The target is an NAD(P)-binding domain-containing protein. Its binding site combines an exposed strand, neighboring loops rich in acidic residues, and a patch of nonpolar side chains.

Target sequence: MNVLLLGASGRIGQRTAAELLDRGHVVTGVSRSGAVEGVDDEDFVAVAGDATDADDVAKLAAGHDAVISTLGPDEDASPEILTTMMSAVIEGLRRAGVSRLVWTGGAGGLMVGPETMLIETADFPEEWEPVARAAIDAYNVLSDADDLAWSYVAPAALIEPGERTGEYRTADRELVADDDGESYISMADFAIALVDELEDGDAVHTYLGTGY

Starting minibinder: SEAEELFEDMLAELREDLESRENGYEVLKLRGEALPPRENDDGREDPLFFIELRVRDRDGNEKDFNFLLQFDADADAAEYDEARRRVVEAVRRR

In silico complex, binder last:
Amino acid sequence: MNVLLLGASGRIGQRTAAELLDRGHVVTGVSRSGAVEGVDDEDFVAVAGDATDADDVAKLAAGHDAVISTLGPDEDASPEILTTMMSAVIEGLRRAGVSRLVWTGGAGGLMVGPETMLIETADFPEEWEPVARAAIDAYNVLSDADDLAWSYVAPAALIEPGERTGEYRTADRELVADDDGESYISMADFAIALVDELEDGDAVHTYLGTGY
Amino acid sequence: SEAEELFEDMLAELREDLESRENGYEVLKLRGEALPPRENDDGREDPLFFIELRVRDRDGNEKDFNFLLQFDADADAAEYDEARRRVVEAVRRR
């Protein structure tokens, strides 16, 4: 497929680009500067783009089969930029006539128990709360876009660089934890989960949790 | 409640086990929270707990963990001890 990858310069974005290319996809990687490090492939092109600008998104997405977002707030930006980017991406895809969107979500809105989201636990880190709240707000914007075939794919409670195993579990709106109770996924396997959802489409209109 | 008392005892023993000479971790953060229980197929409520853990290993590397633990409604101290051992093993594996 011809895939537009938003946030391609980030740690998850770079791994997602590598996974897409290894599977034989053609990738246009978008970053603000137009530079994406660590990707050297004939089927990859890096371009500059502004994901807060719906016209820019529309121009970039036109002619692609699908869009994957690994966008996050820059260290200098307010976390609320996530909802601005979500709205611009939705509008841009509508204008471009592209319906398939796989969005890297946040784990904060995943259920850890009846009526309790991860962000609502008493021990949820205060330093993560503004970004996690903004990610939930962005999900709420996305969830109203019935005309797009979107998937909101969230990591486990903890995501870090780690081994590519190719094996992970999923759950509809629930935090994934392994048999020992740990909620974790590596960035490499999370990138696999994003590309698997792009190819398979089993979680359209779903807030999907991932983990081991 | 009895489940919450068992869980608090488990947390105290978890810190001691991780900081023991055998394991050699420094516990930087250990917090546990009782969540609203899950109702099982029999209509009983299974206790549910969340743990946030940060440790430093012998090499000075910091590692973060999050655990979501569910117990049967009638679980006893031995089952909480087993869960503690599984948490320690998960920390050691990663």

Every structure and outcome here comes from computational prediction, and none from an assay. The binder has 94 residues, so all higher numbers belong to the target. Its fifth strand forms backbone hydrogen bonds with target G181 and S183. Each variant is built on the best design so far, called the parent sequence.

Judged against the parent sequence, the R94S variant's predicted hold on the target is far looser. R94, the binder's C-terminal residue, forms a salt bridge with target E182 and rests against Y184. Serine is short and uncharged, so it probably can do neither, and the variant has no reliable bound structure.

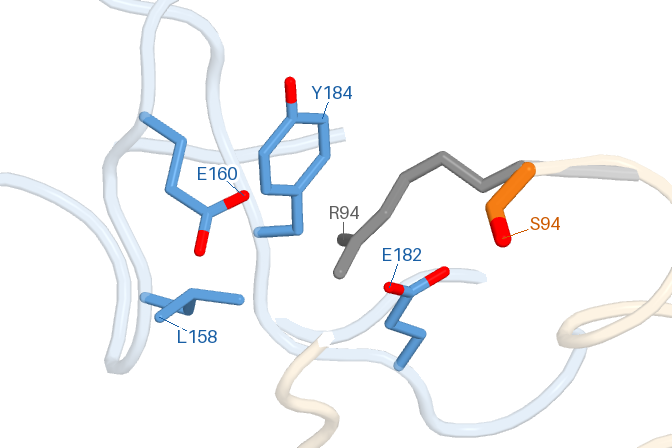
R94S overlaid on the parent's pose, with the old side chain in gray, the new one in orange, and target L158, E160, E182 and Y184 in blue. The close-ups each come from a single predicted structure, whose polar contacts are dashed; the text counts only contacts that most of the models share.

The binder bearing L48V, R86N and R93K is predicted to fall far short of the parent sequence. L48, on the fourth strand, only grazes the target, while R86 and R93 on the second helix both pair with target D180. The variant cannot be placed with confidence. Losing the charge at 86 is a plausible cause, but the substitutions are not tested separately.

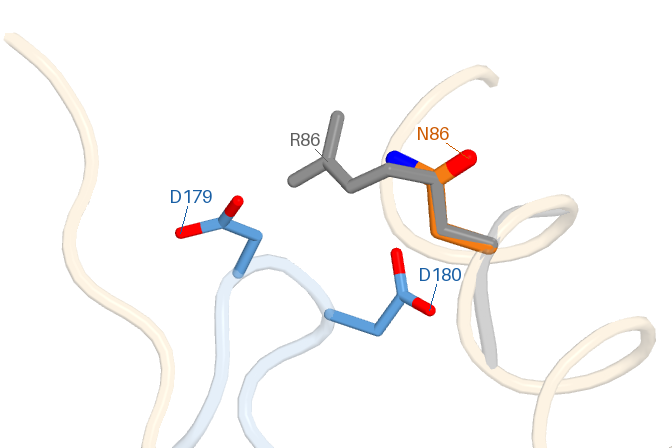
R86N overlaid on the parent's pose, beside target D179 and D180.

With L48A, L69H and R94M, the binder is expected to bind much less avidly than the parent sequence. Both leucines lie at the fringe of the interface, L69 near target D180 and G181, whereas R94 supplies a salt bridge that methionine cannot. No dependable complex emerges, perhaps for that reason, though replacing the leucines could also disturb the binder's fold.

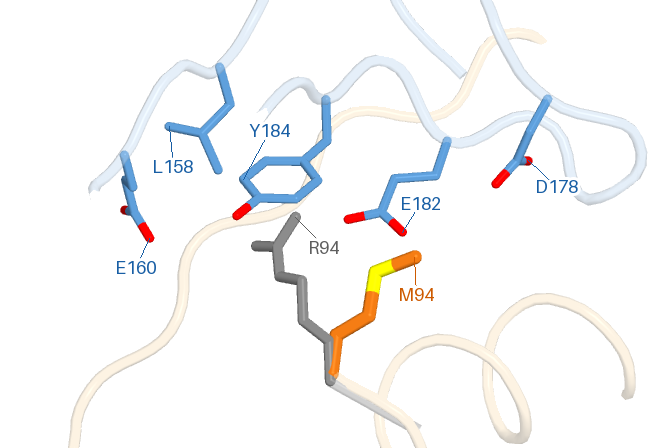
R94M overlaid on the parent's pose, near target E160, E182 and Y184.

The K29R, E33Q and N66L variant has a far firmer modelled hold than the parent sequence. On the first strand, R29 forms a salt bridge with target E127, where lysine had no lasting contact. Q33 keeps the contacts with T121 and A122 while removing a negative charge beside D123. On the fifth strand, L66 retains the backbone bond to S183 and sets a nonpolar side chain against A157. Elsewhere, binder R54 now pairs with E127, and D64 meets W128. Better charge matching and packing may both contribute, and all three substitutions are carried forward.

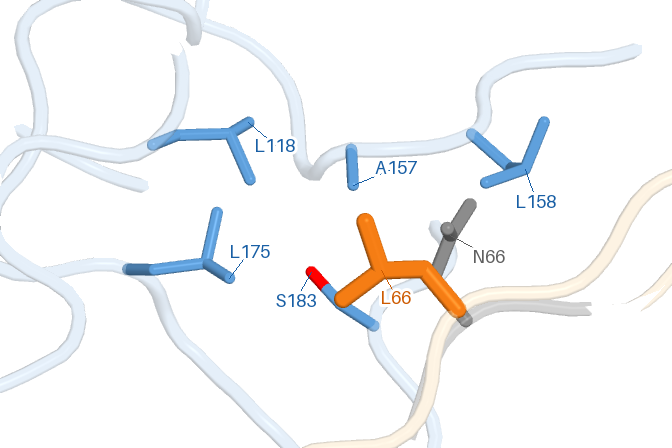
N66L among target L118, A157, L158 and S183.

The binder bearing D64P underperforms this new parent sequence in the prediction. D64, on the fifth strand, touches target W128 and L158; proline keeps only L158, although binder L66 picks up W128. Poorer coverage of the tryptophan may explain the decline.

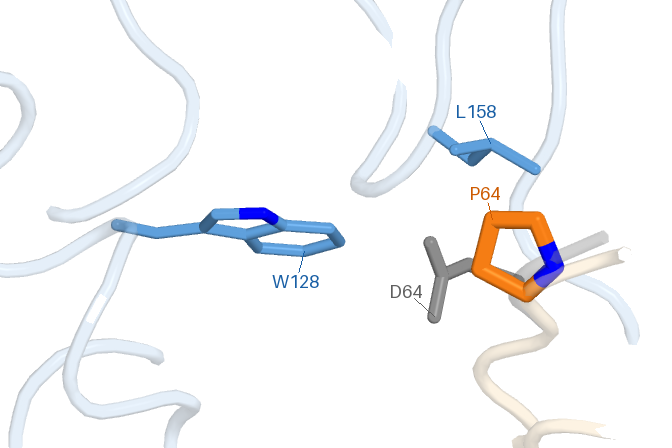
D64P beside target W128 and L158.

The Q33Y variant is expected to bind less avidly than the parent sequence. Glutamine hydrogen-bonds to the backbone of target A122. Tyrosine bonds to T121 instead and lies against D123, while binder D64 loses W128. The slimmer, more flexible amide seems to suit this target loop better.

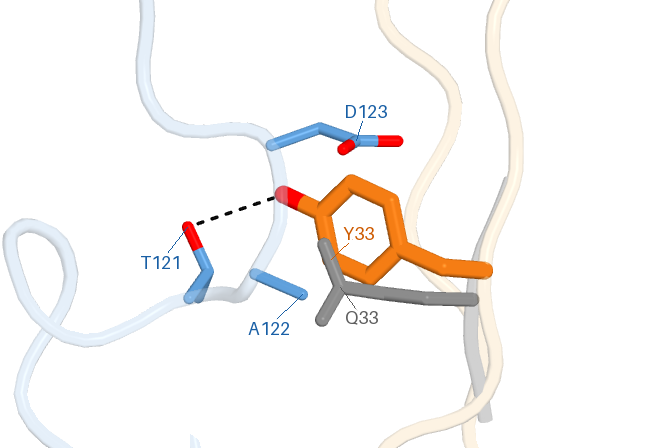
Q33Y beside target T121, A122 and D123.

Relative to the parent sequence, L68Y greatly loosens the predicted hold. L68, on the fifth strand, sits against target V112 and shares a backbone hydrogen bond with G181. Tyrosine keeps both, reaches A177 and adds a hydrogen bond to the backbone of V112. These contacts do not explain the loss, a reminder that more contact need not mean a better design.

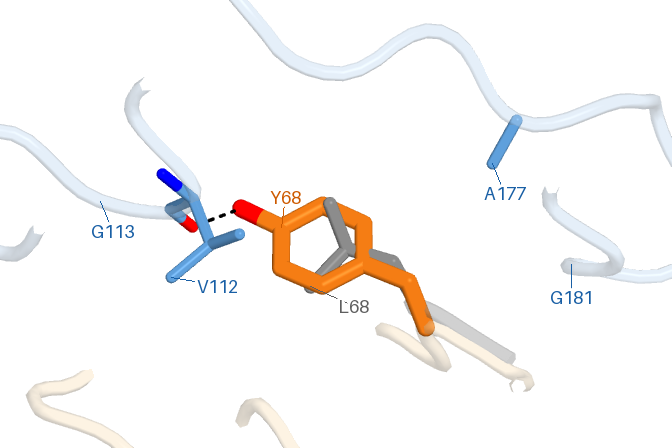
L68Y among target V112, G113, A177 and G181.

The binder bearing D64A, F67W and L68E is computed to perform far below the parent sequence. All three positions lie on the fifth strand, where F67 rests on target G181 and E182, and the variant finds no convincing placement. A charge beside nonpolar V112, a bulkier ring at 67 and a shorter side chain at 64 could each be responsible.

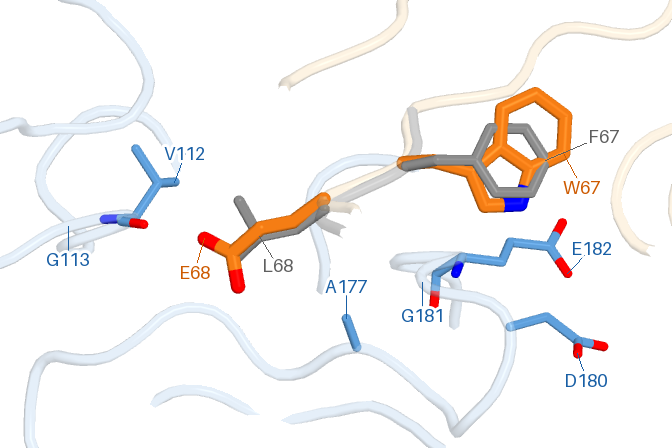
L68E and F67W near target V112, G181 and E182.

With E52F and D64P, the binder is expected to bind more avidly than the parent sequence. E52, on the fourth strand, touches only target P125, whereas phenylalanine also covers W128, which position 64 again gives up. Because D64P alone is unfavorable, the gain most likely comes from E52F, whose ring suits the flat nonpolar faces of proline and tryptophan. Both substitutions are carried forward.

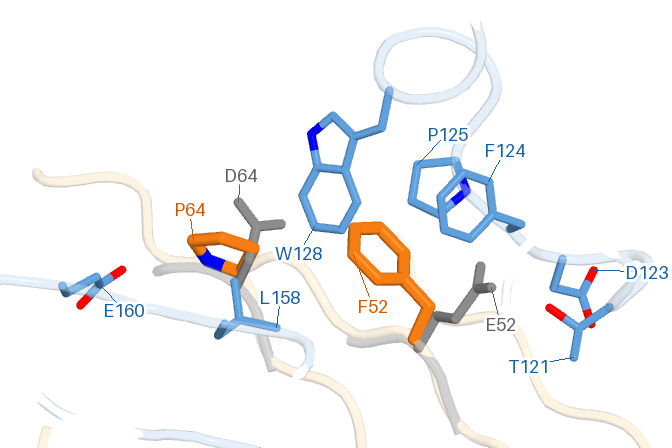
E52F and D64P near target P125, W128 and L158.

Judged against the updated parent sequence, the F65P variant's predicted hold is looser. F65 leans on target E182, which proline scarcely reaches. New salt bridges appear at binder R31 and R93, but Q33 and R38 lose hydrogen bonds. Proline, lacking a backbone NH, may also distort the fifth strand next to its pairing with the target.

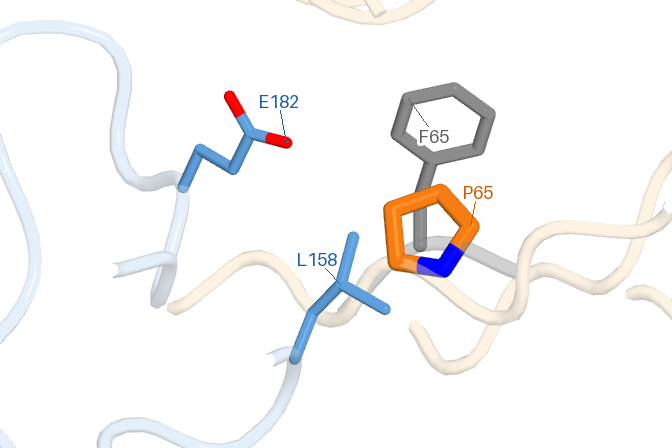
F65P beside target L158 and E182.

The binder bearing F50L is predicted to outperform the parent sequence. On the fourth strand, F50 touches target L118, T121 and D123, while leucine keeps only T121. Neighboring binder F52, however, gains D123 and F124, suggesting that the smaller residue lets that ring settle more fully onto the target. Although Q33 and R38 lose hydrogen bonds here too, F50L is carried forward.

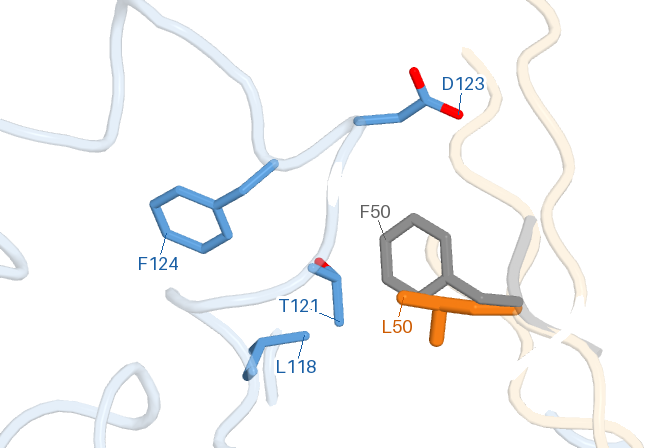
F50L among target L118, T121, D123 and F124.

The R29K variant is expected to bind about as avidly as the parent sequence. Arginine's salt bridge with target E127 gives way to a glancing approach to P125 and E127. That bridge therefore appears dispensable, perhaps because binder R54 also engages E127. The parent sequence keeps R29.

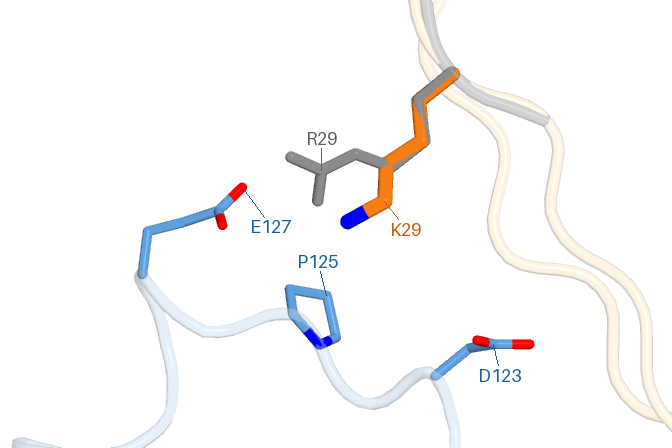
R29K near target D123, P125 and E127.

Together, F65R and L66R leave the modelled hold far looser than that of the parent sequence. F65 lies against target E182 and L66 against L118 and A157; with arginines there, no trustworthy complex is predicted. Although the site is acidic overall, this stretch seems to prefer uncharged side chains.

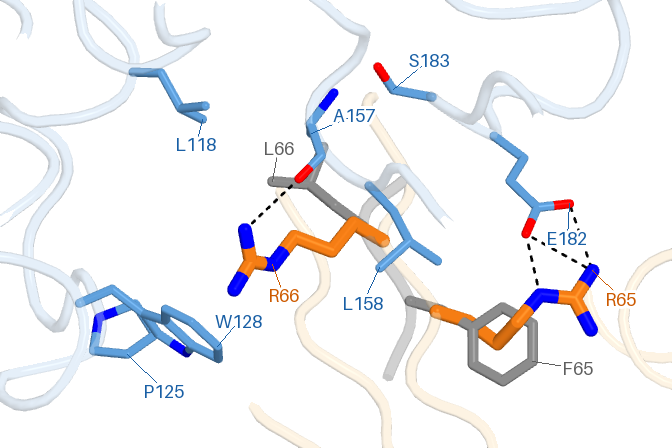
F65R and L66R near target L118, A157, E182 and S183.

The binder bearing P37Y, L66N and R94Y falls far behind the parent sequence in the prediction. P37, in a binder loop, only skims target P114, but L66 provides nonpolar packing and R94 now bridges both E160 and E182. The variant's placement is uncertain. Since the starting design docks with N66, losing R94 is a likelier cause, though nothing here isolates it.

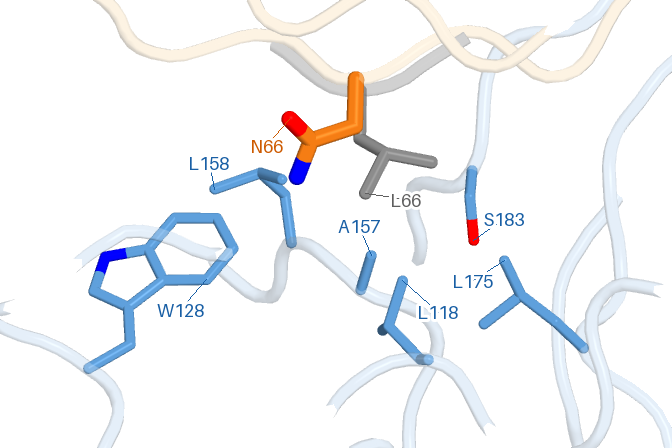
L66N overlaid on the parent's pose, near target L118, A157 and S183.

With R94L, the binder is expected to bind less avidly than the parent sequence. Leucine makes no persistent contact, giving up the salt bridges to target E160 and E182 and the packing against Y184. As with serine, the inference is that this position needs arginine's reach and charge.

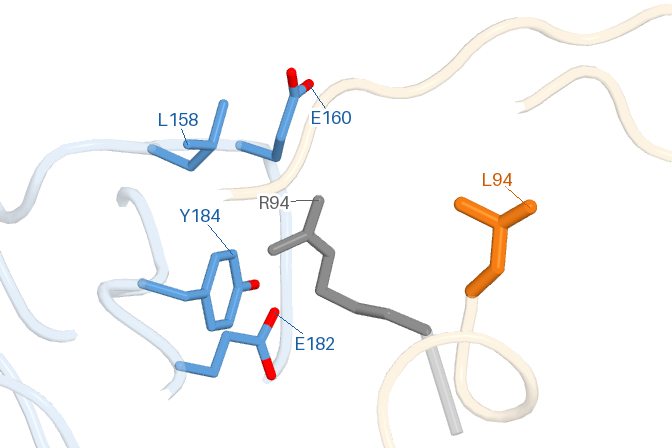
R94L near target E160, E182 and Y184.

Compared with the parent sequence, the F52E and L66R variant has a far looser predicted hold. Glutamate abandons nearly all of the ring's packing on target D123, F124, P125 and W128. R66 keeps A157 and the backbone bond to S183 but loses L118, and binder R29 and R54 both release E127. Placing charges on these largely nonpolar surfaces probably accounts for the drop, though each substitution's share is unknown.

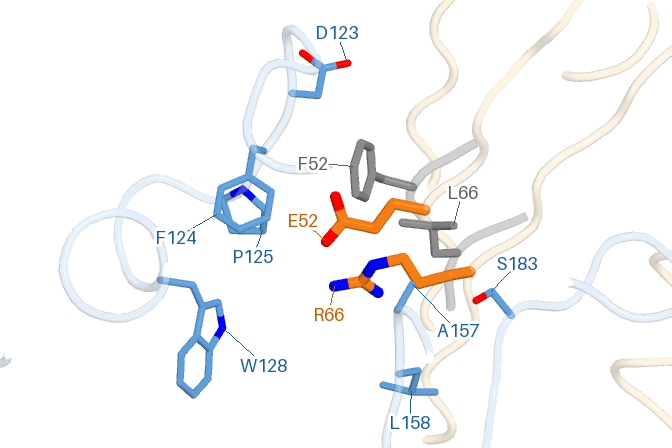
F52E and L66R near target F124, P125, W128 and A157.

The binder bearing R29A and R86E is predicted to underperform the parent sequence. Alanine loses the bridge to target E127. Glutamate at 86 trades a salt bridge with D180 and a hydrogen bond to the backbone of D179 for a like charge beside D180. Given that R29K loses its bridge at little cost, R86E is the more probable cause.

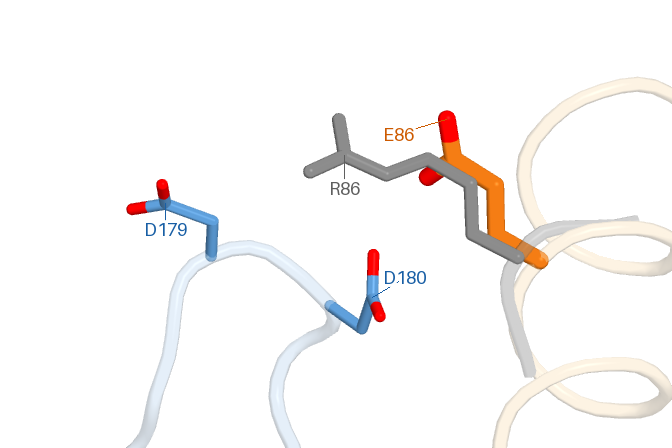
R86E beside target D179 and D180.

The best design overall is the F50L variant, which also carries K29R, E33Q, E52F, D64P and N66L. It is predicted to bind far better than the starting design, with a confidently modelled interface.

Final sequence: SEAEELFEDMLAELREDLESRENGYEVLRLRGQALPPRENDDGREDPLFLIFLRVRDRDGNEKPFLFLLQFDADADAAEYDEARRRVVEAVRRR

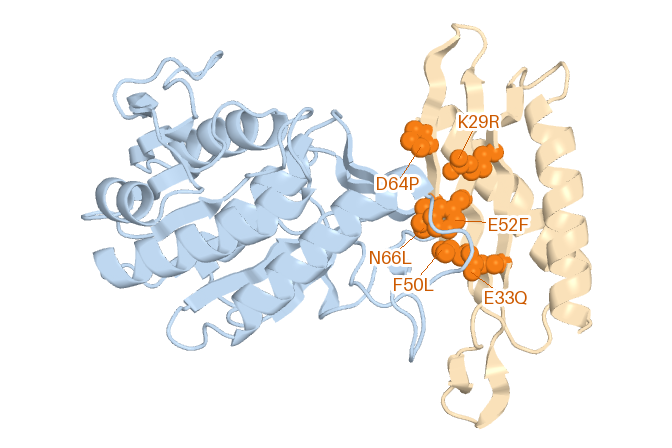
The final complex, with the target in pale blue, the binder in pale orange and the side chains that differ from the start as orange spheres.

The predictions favor a binder whose fifth strand pairs with target G181 and S183 and carries nonpolar side chains at 65 through 68, with leucine at 66 and 68. On the fourth strand, they favor an aromatic ring at 52, over target P125 and W128, with the smaller leucine beside it at 50. Glutamine at 33 suits the target loop around A122.

Around this center, they favor positive charge facing the target's acids: most clearly R94 at E160 and E182, and probably R86 and R93 at D180. Position 29 accepts arginine or lysine. The changes to avoid are replacing R94, putting an acid opposite target D180, adding charges at 52, 65, 66 or 68, and placing tyrosine at 33 or 68 or proline at 65. Proline at 64 is retained alongside F52, but shows no predicted benefit of its own.